# Minibinder design review: Clostridium flavodoxin

The target is flavodoxin from Clostridium: MKIIYWTGTGNTERMAKLIGEGVKEKGIEIEILNVSMDTINSDTIKDDSCIVLGCPSMGDEELEIGEFLPMLDSIREELKGKKIALFGSYGWGDGEWMRNWEEEMRSEGNNIILDPLIVNYEPEGENASQCIEYGRKIADIIK

The starting binder is: NERREERQKKYKQYENFTKENQEEMEEINKTKEPKNEFKKKLKKIYKDFLSGKIDFEEFQKLMYAIFKEILN

Here is the predicted structure of the unmutated complex.
Amino acid sequence: MKIIYWTGTGNTERMAKLIGEGVKEKGIEIEILNVSMDTINSDTIKDDSCIVLGCPSMGDEELEIGEFLPMLDSIREELKGKKIALFGSYGWGDGEWMRNWEEEMRSEGNNIILDPLIVNYEPEGENASQCIEYGRKIADIIK
Amino acid sequence: NERREERQKKYKQYENFTKENQEEMEEINKTKEPKNEFKKKLKKIYKDFLSGKIDFEEFQKLMYAIFKEILN
Repeated sequence: MKIIYWTGTGNTERMAKLIGEGVKEKGIEIEILNVSMDTINSDTIKDDSCIVLGCPSMGDEELEIGEFLPMLDSIREELKGKKIALFGSYGWGDGEWMRNWEEEMRSEGNNIILDPLIVNYEPEGENASQCIEYGRKIADIIK
Repeated sequence: NERREERQKKYKQYENFTKENQEEMEEINKTKEPKNEFKKKLKKIYKDFLSGKIDFEEFQKLMYAIFKEILN
């Protein structure tokens, strides 16, 4: 399985790594990819049955449009039939970006296997534990 | 690249600003009908800041004007 994320200030990157720890605890092999650093297209994910996607809430409560959204558009067809989970960090707001993103993904016929995980600012303390537990839940579903 | 680094600087400035003004930002979340109006203003100001149409000083000035209106 793969975790694919975009990060602006590092909060979503830390979420990705913590989720990855939870998955690894269950003995599942994972790869964690950063949209800004890694080449990601349909061939990248074609052999994965589960994809975990992370993008923070931008200041306009949209997905990041420069790198994440073009990457997401490039893989939309290949996501069909896969198990999908969503995550991200936000600063202000009440999770509007994630509600809209989840709704859009489901309307496209994607299999969202868990409620999306959102964390306010840095994933520390209980929020870090929630990220690790989210990874464990994903691993339990895909076993 | 240098353009990615410039955007990352702006992301950090924005995040620090919202953390420093959490109570005021939360008032924007709480307001129902004016919430849409204040949220729209915030989103516009953010887009202008990110694109470089306004700098960080002007961004702060515009946000403080919103805070003044919503808190009083």

All structures and binding outcomes here come from computation, not experiment.

## Asparagine 29 to leucine

The binder's Asn29, in helix 1, rests against target Gly93. The swap is predicted to be beneficial and enters the baseline. Leu29 keeps that contact and reaches target Trp92, as does binder Phe38. A nonpolar side chain probably suits the indole ring better than an amide.

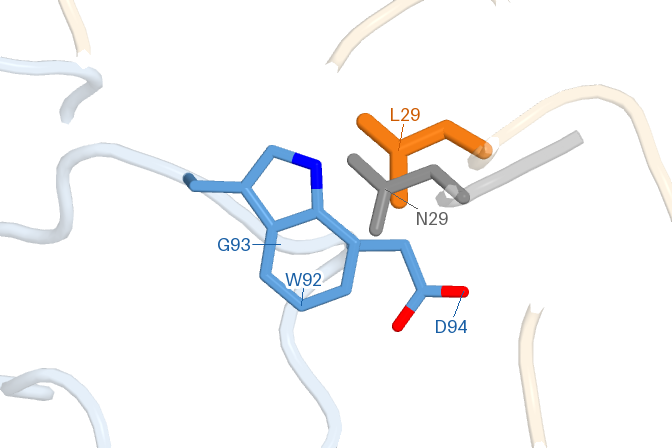
Asparagine 29 to leucine, with the old side chain gray, the new one orange, and target Trp92, Gly93 and Asp94 blue. The close-ups each come from a single predicted structure, whose polar contacts are dashed; the discussion ignores those that don't recur across predictions.

## Tyrosine 11 to threonine, glutamate 15 to aspartate, lysine 19 to asparagine

In helix 1, Tyr11 covers target Trp6, Gly8 and Met58, Glu15 hydrogen-bonds to target Thr9 and Asn11, and Lys19 meets target Tyr121 and Glu122. The variant is predicted to bind far worse. No reliable pose emerges, but all three replacements are shorter and may not reach these loops.

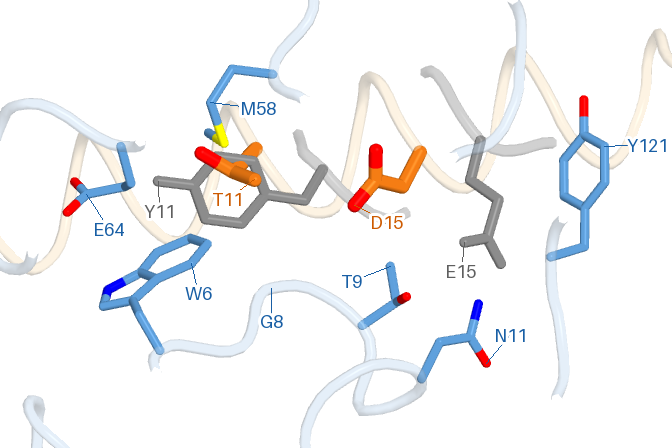
Tyrosine 11 to threonine and glutamate 15 to aspartate, near target Trp6, Thr9, Asn11 and Met58.

## Isoleucine 28 to valine, tyrosine 46 to histidine, lysine 47 to leucine

Ile28, in helix 1, grazes target Trp92. In helix 2, Tyr46 lies along target Met58, Gly59 and Asp60, while Lys47 touches target Asp60 and pairs with Glu62. These swaps are predicted to be strongly deleterious. Although Val28 contacts Trp92 and His46 hydrogen-bonds to the Met58 backbone, His46 loses Asp60 and Leu47 cannot form a salt bridge. Weaker engagement of this acidic loop may be responsible.

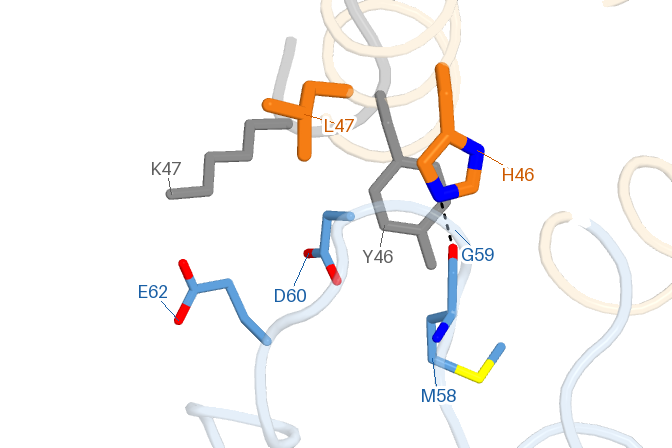
Tyrosine 46 to histidine and lysine 47 to leucine, beside target Met58, Gly59, Asp60 and Glu62.

## Isoleucine 28 to valine

Binder Ile28, at the edge of target Trp92, now changes alone. Predicted binding is worse. Valine still skims the ring, while binder Lys35 and Lys43 lose salt bridges to target Asp94 and Glu62, suggesting an indirect cost.

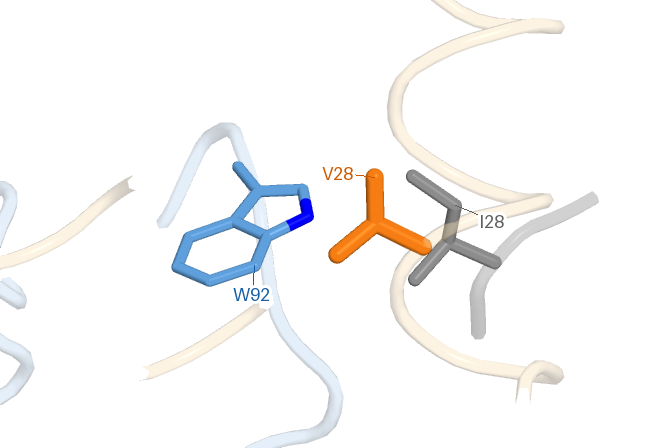
Isoleucine 28 to valine, beside target Trp92.

## Threonine 18 to tryptophan, lysine 19 to glutamine, lysine 47 to arginine

Thr18, in helix 1, touches target Trp92 and hydrogen-bonds to Tyr121; the lysines pair with target Glu122 and Glu62. This combination is predicted to bind much worse. Trp18 still meets Trp92 but bonds to Tyr121 through its backbone, Gln19 loses the salt bridge, and Arg47 pairs with target Asp60 instead. Bulk at 18 or lost charge at 19 could be responsible.

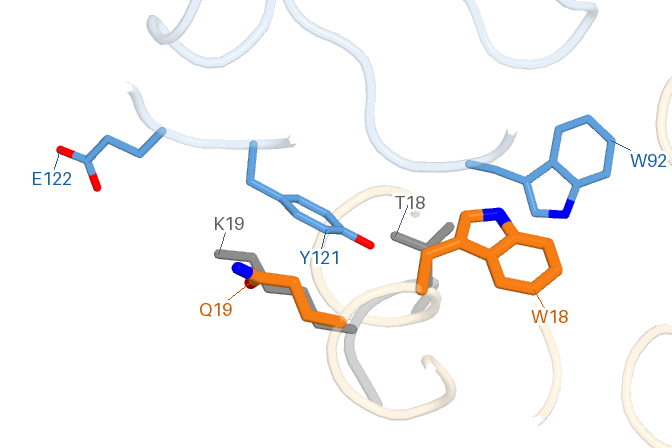
Threonine 18 to tryptophan and lysine 19 to glutamine, with target Trp92, Tyr121 and Glu122.

## Glutamate 33 to alanine, lysine 47 to leucine

In helix 2, Glu33 has no lasting target contact, whereas Lys47 meets target Asp60 and Glu62. The pair is predicted to be deleterious. Leu47 still touches Asp60, but salt bridges from binder positions 35, 43 and 47 disappear. The acidic loop plausibly prefers a positive neighbor.

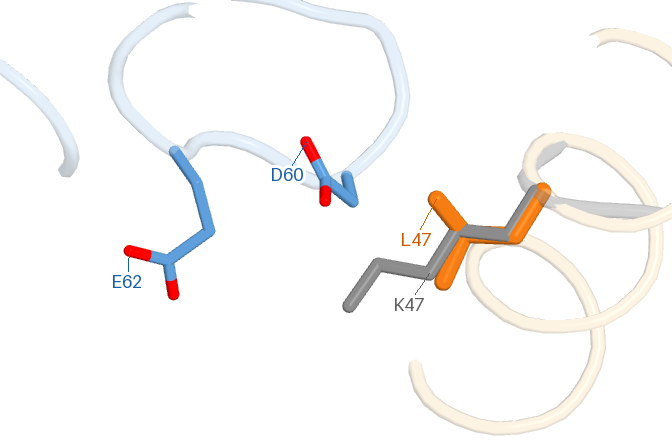
Lysine 47 to leucine, near target Asp60 and Glu62.

## Lysine 19 to methionine, isoleucine 28 to valine, tyrosine 46 to phenylalanine

Lys19 pairs with target Glu122, Ile28 brushes target Trp92, and Tyr46 spans target Met58 to Asp60. The variant is predicted to bind far worse. Met19 keeps only target Tyr121, Val28 contacts Trp92, and Phe46 trades Met58 for Trp92. The valine is unfavorable alone, and the lost charge and hydroxyl may add to its cost.

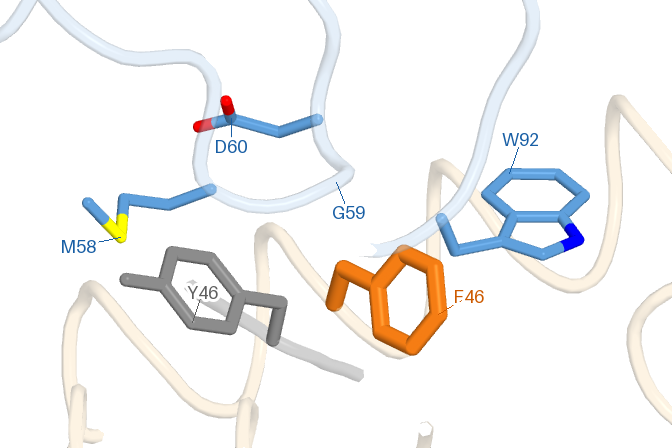
Tyrosine 46 to phenylalanine, with target Met58, Gly59, Asp60 and Trp92.

## Arginine 7 to asparagine, glutamine 8 to asparagine, lysine 43 to valine

In helix 1, Arg7 lightly touches target Glu64 and Glu67, and Gln8 grazes target Gly8. Lys43, in helix 2, contacts target Asp60 and pairs with Glu62. The predicted effect is strongly deleterious. The binder cannot be placed reliably; removing two positive charges may weaken its attraction to this acidic surface.

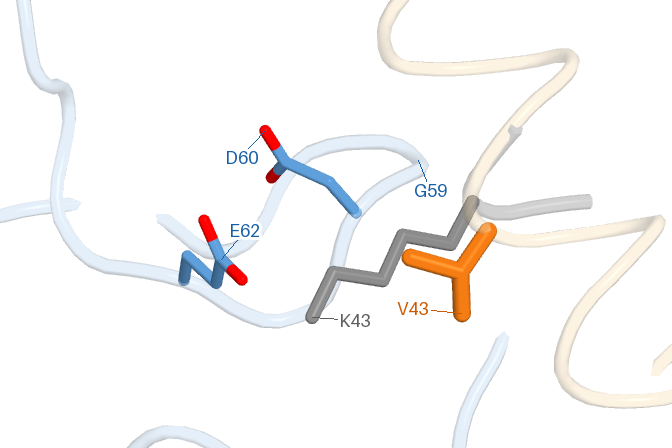
Lysine 43 to valine, overlaid on the baseline pose near target Gly59, Asp60 and Glu62.

## Arginine 4 to histidine, leucine 29 to tyrosine, tyrosine 46 to lysine

Arg4, early in helix 1, touches target Ser36 and pairs with Glu67. Leu29 meets target Trp92 and Gly93, and Tyr46 covers target Met58 to Asp60. Binding is predicted to be far worse. With three contact sites altered and no dependable pose, the cause remains unresolved.

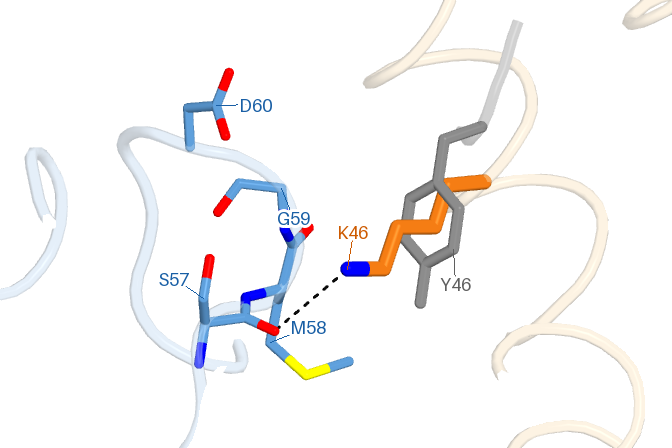
Tyrosine 46 to lysine, beside target Ser57, Met58, Gly59 and Asp60.

## Glutamate 33 to alanine, isoleucine 66 to valine

Neither Glu33 nor Ile66, in helix 3, consistently touches the target. The swaps are predicted to be deleterious. Both replacements stay off the interface, but binder Phe38 loses target Trp92 and binder Lys43 loses target Glu62, perhaps because the helices settle differently.

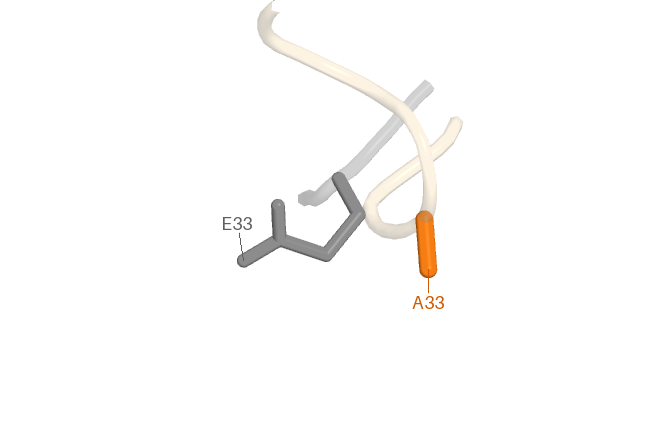
Glutamate 33 to alanine, with no target residue near enough to show.

## Methionine 25 to phenylalanine

Met25, in helix 1, lies against target Trp92 and hydrogen-bonds to it through the binder backbone. This swap is predicted to be strongly deleterious. Phe25 keeps the packing but not the bond. Binder Met63 and Phe67 reach Trp92, while binder Leu29 loses its target contacts, suggesting an unfavorable rearrangement around the indole in this variant.

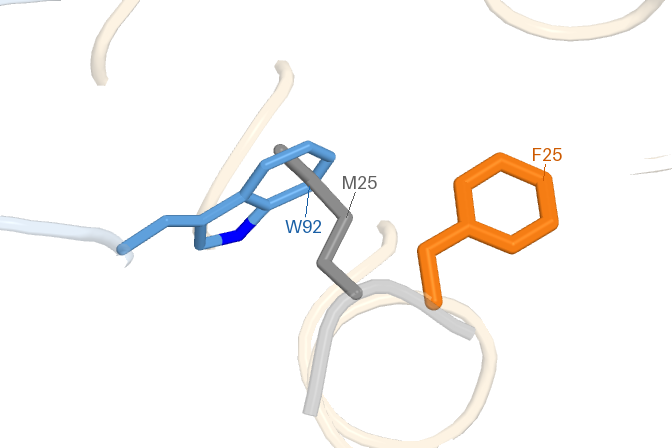
Methionine 25 to phenylalanine, beside target Trp92.

## Methionine 25 to phenylalanine, threonine 31 to serine

The same swap against target Trp92 now accompanies one at Thr31, a binder loop residue without steady target contact. The variant is predicted to bind better and becomes the baseline. Phe25 meets Trp92, binder Leu29 keeps its contacts, and binder Tyr14 gains hydrogen bonds to target Trp92 and the Gly59 backbone. Ser31 stays off the interface yet reverses the outcome, possibly by letting the loop accommodate the ring. Serine alone is untested.

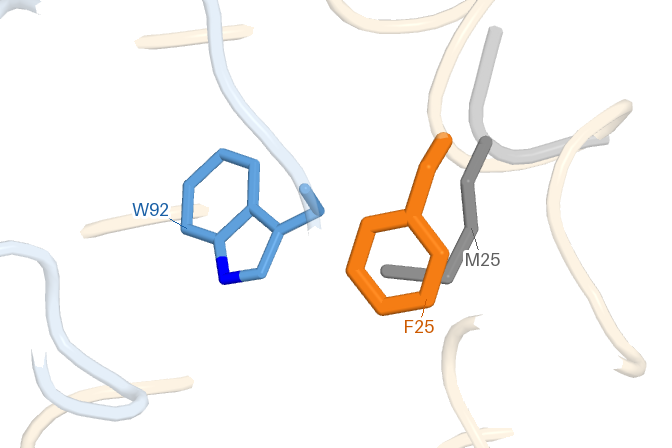
Methionine 25 to phenylalanine, with target Trp92.

## Glutamine 8 to glutamate, tyrosine 14 to phenylalanine, proline 34 to lysine

Gln8 skims target Gly8, and Tyr14, in helix 1, contacts and hydrogen-bonds to target Gly59 and Trp92. Pro34, in helix 2, has no stable target contact. The set is predicted to be neutral, so the baseline stands. Glu8 and Lys34 add no contacts, and Phe14 still touches both partners, suggesting that the ring matters more than its hydroxyl.

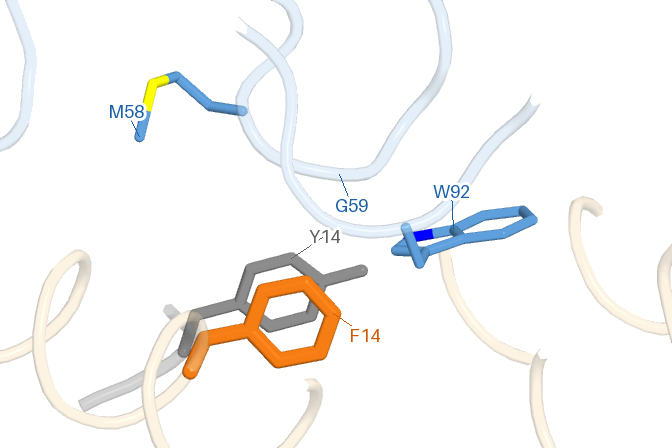
Tyrosine 14 to phenylalanine, near target Met58, Gly59 and Trp92.

## Lysine 12 to tyrosine, tyrosine 14 to phenylalanine, proline 34 to lysine

The swaps at 14 and 34 recur, now with Gln8 retained and a change at Lys12, which touches target Thr9 from helix 1. Together they are predicted to be beneficial, and all three join the baseline. Tyr12 hydrogen-bonds to the Thr9 backbone, binder Gln8 bonds to the target Gly8 backbone, and binder Arg4 pairs with target Glu67. These gains may outweigh binder Lys19's lost salt bridge to target Glu122.

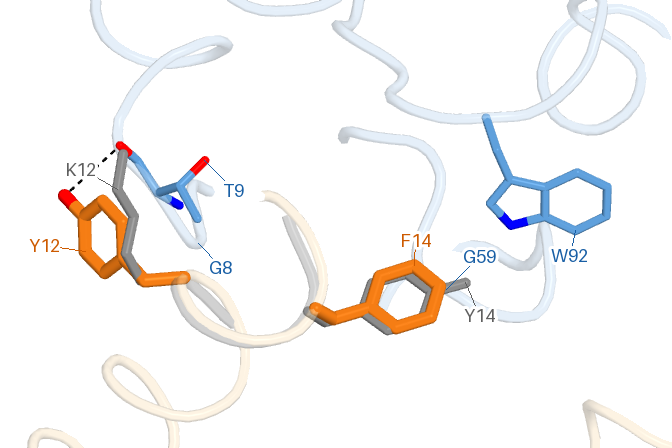
Lysine 12 to tyrosine and tyrosine 14 to phenylalanine, with target Gly8, Thr9, Gly59 and Trp92.

## Tyrosine 12 to phenylalanine, lysine 19 to methionine

Tyr12 bonds to the target Thr9 backbone, and Lys19 leans on target Tyr121. The variant is predicted to bind far worse. It docks differently, with Phe12 on target Gly8, Thr9, Pro56 and Met58, and Met19 on target Gly91, Trp92 and Tyr121. Losing both polar groups may favor this poorer arrangement.

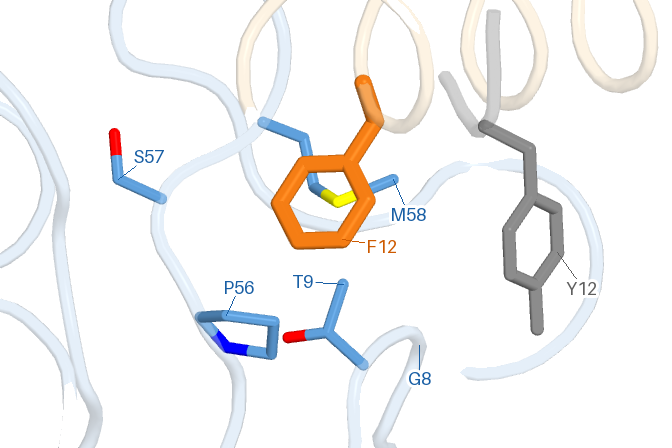
Tyrosine 12 to phenylalanine, with the baseline overlaid on the variant's pose near target Gly8, Thr9, Pro56 and Met58.

## Tyrosine 12 to lysine, leucine 29 to valine

Tyr12 engages target Thr9, while Leu29 sits against target Trp92 and Gly93. The predicted effect is neutral, leaving the baseline unchanged. Lys12 touches Thr9 without the hydrogen bond, and Val29 keeps both contacts. Unless the swaps offset each other, Tyr12 is not essential.

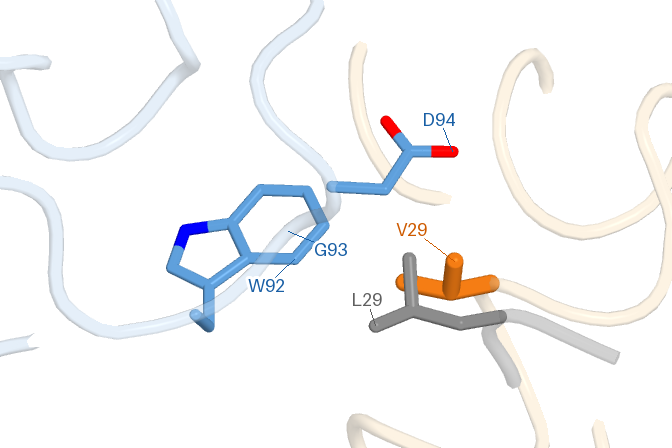
Leucine 29 to valine, beside target Trp92, Gly93 and Asp94.

## The resulting design and the target's preferences

The best design is: NERREERQKKYYQFENFTKENQEEFEEILKSKEKKNEFKKKLKKIYKDFLSGKIDFEEFQKLMYAIFKEILN

It carries Tyr12, Phe14, Phe25, Leu29, Ser31 and Lys34, and is predicted to bind far better than the start, with a confidently modelled interface.

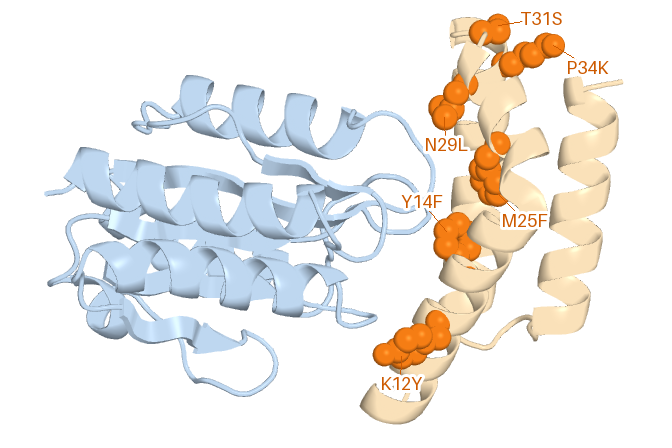
The final complex, with the target pale blue, the binder pale orange and changed side chains as orange spheres.

The predictions favor a nonpolar enclosure for target Trp92, built from binder Phe14, Phe25, Phe38, Leu42 and an aliphatic residue at 29. Phe25 helps only alongside Ser31. They also favor retaining binder Tyr11 against target Trp6, Gly8 and Met58, and binder Tyr46 along target Met58 to Asp60, though the evidence for both comes from combined swaps.

Around this core, the preferred models keep polar side chains: binder Glu15 bonds to target Thr9 and Asn11, and binder Thr18 to target Tyr121. Positive residues answer the target's acids, with binder Arg4 at target Glu67 and binder Lys35 and Lys39 at target Glu61 and Glu96.

The predictions disfavor combinations that shorten helix 1's main contact residues or remove lysine from binder positions 19, 43 or 47. They also argue against trimming binder Ile28, or Glu33 and Ile66 together, even though these have little or no direct contact with the target.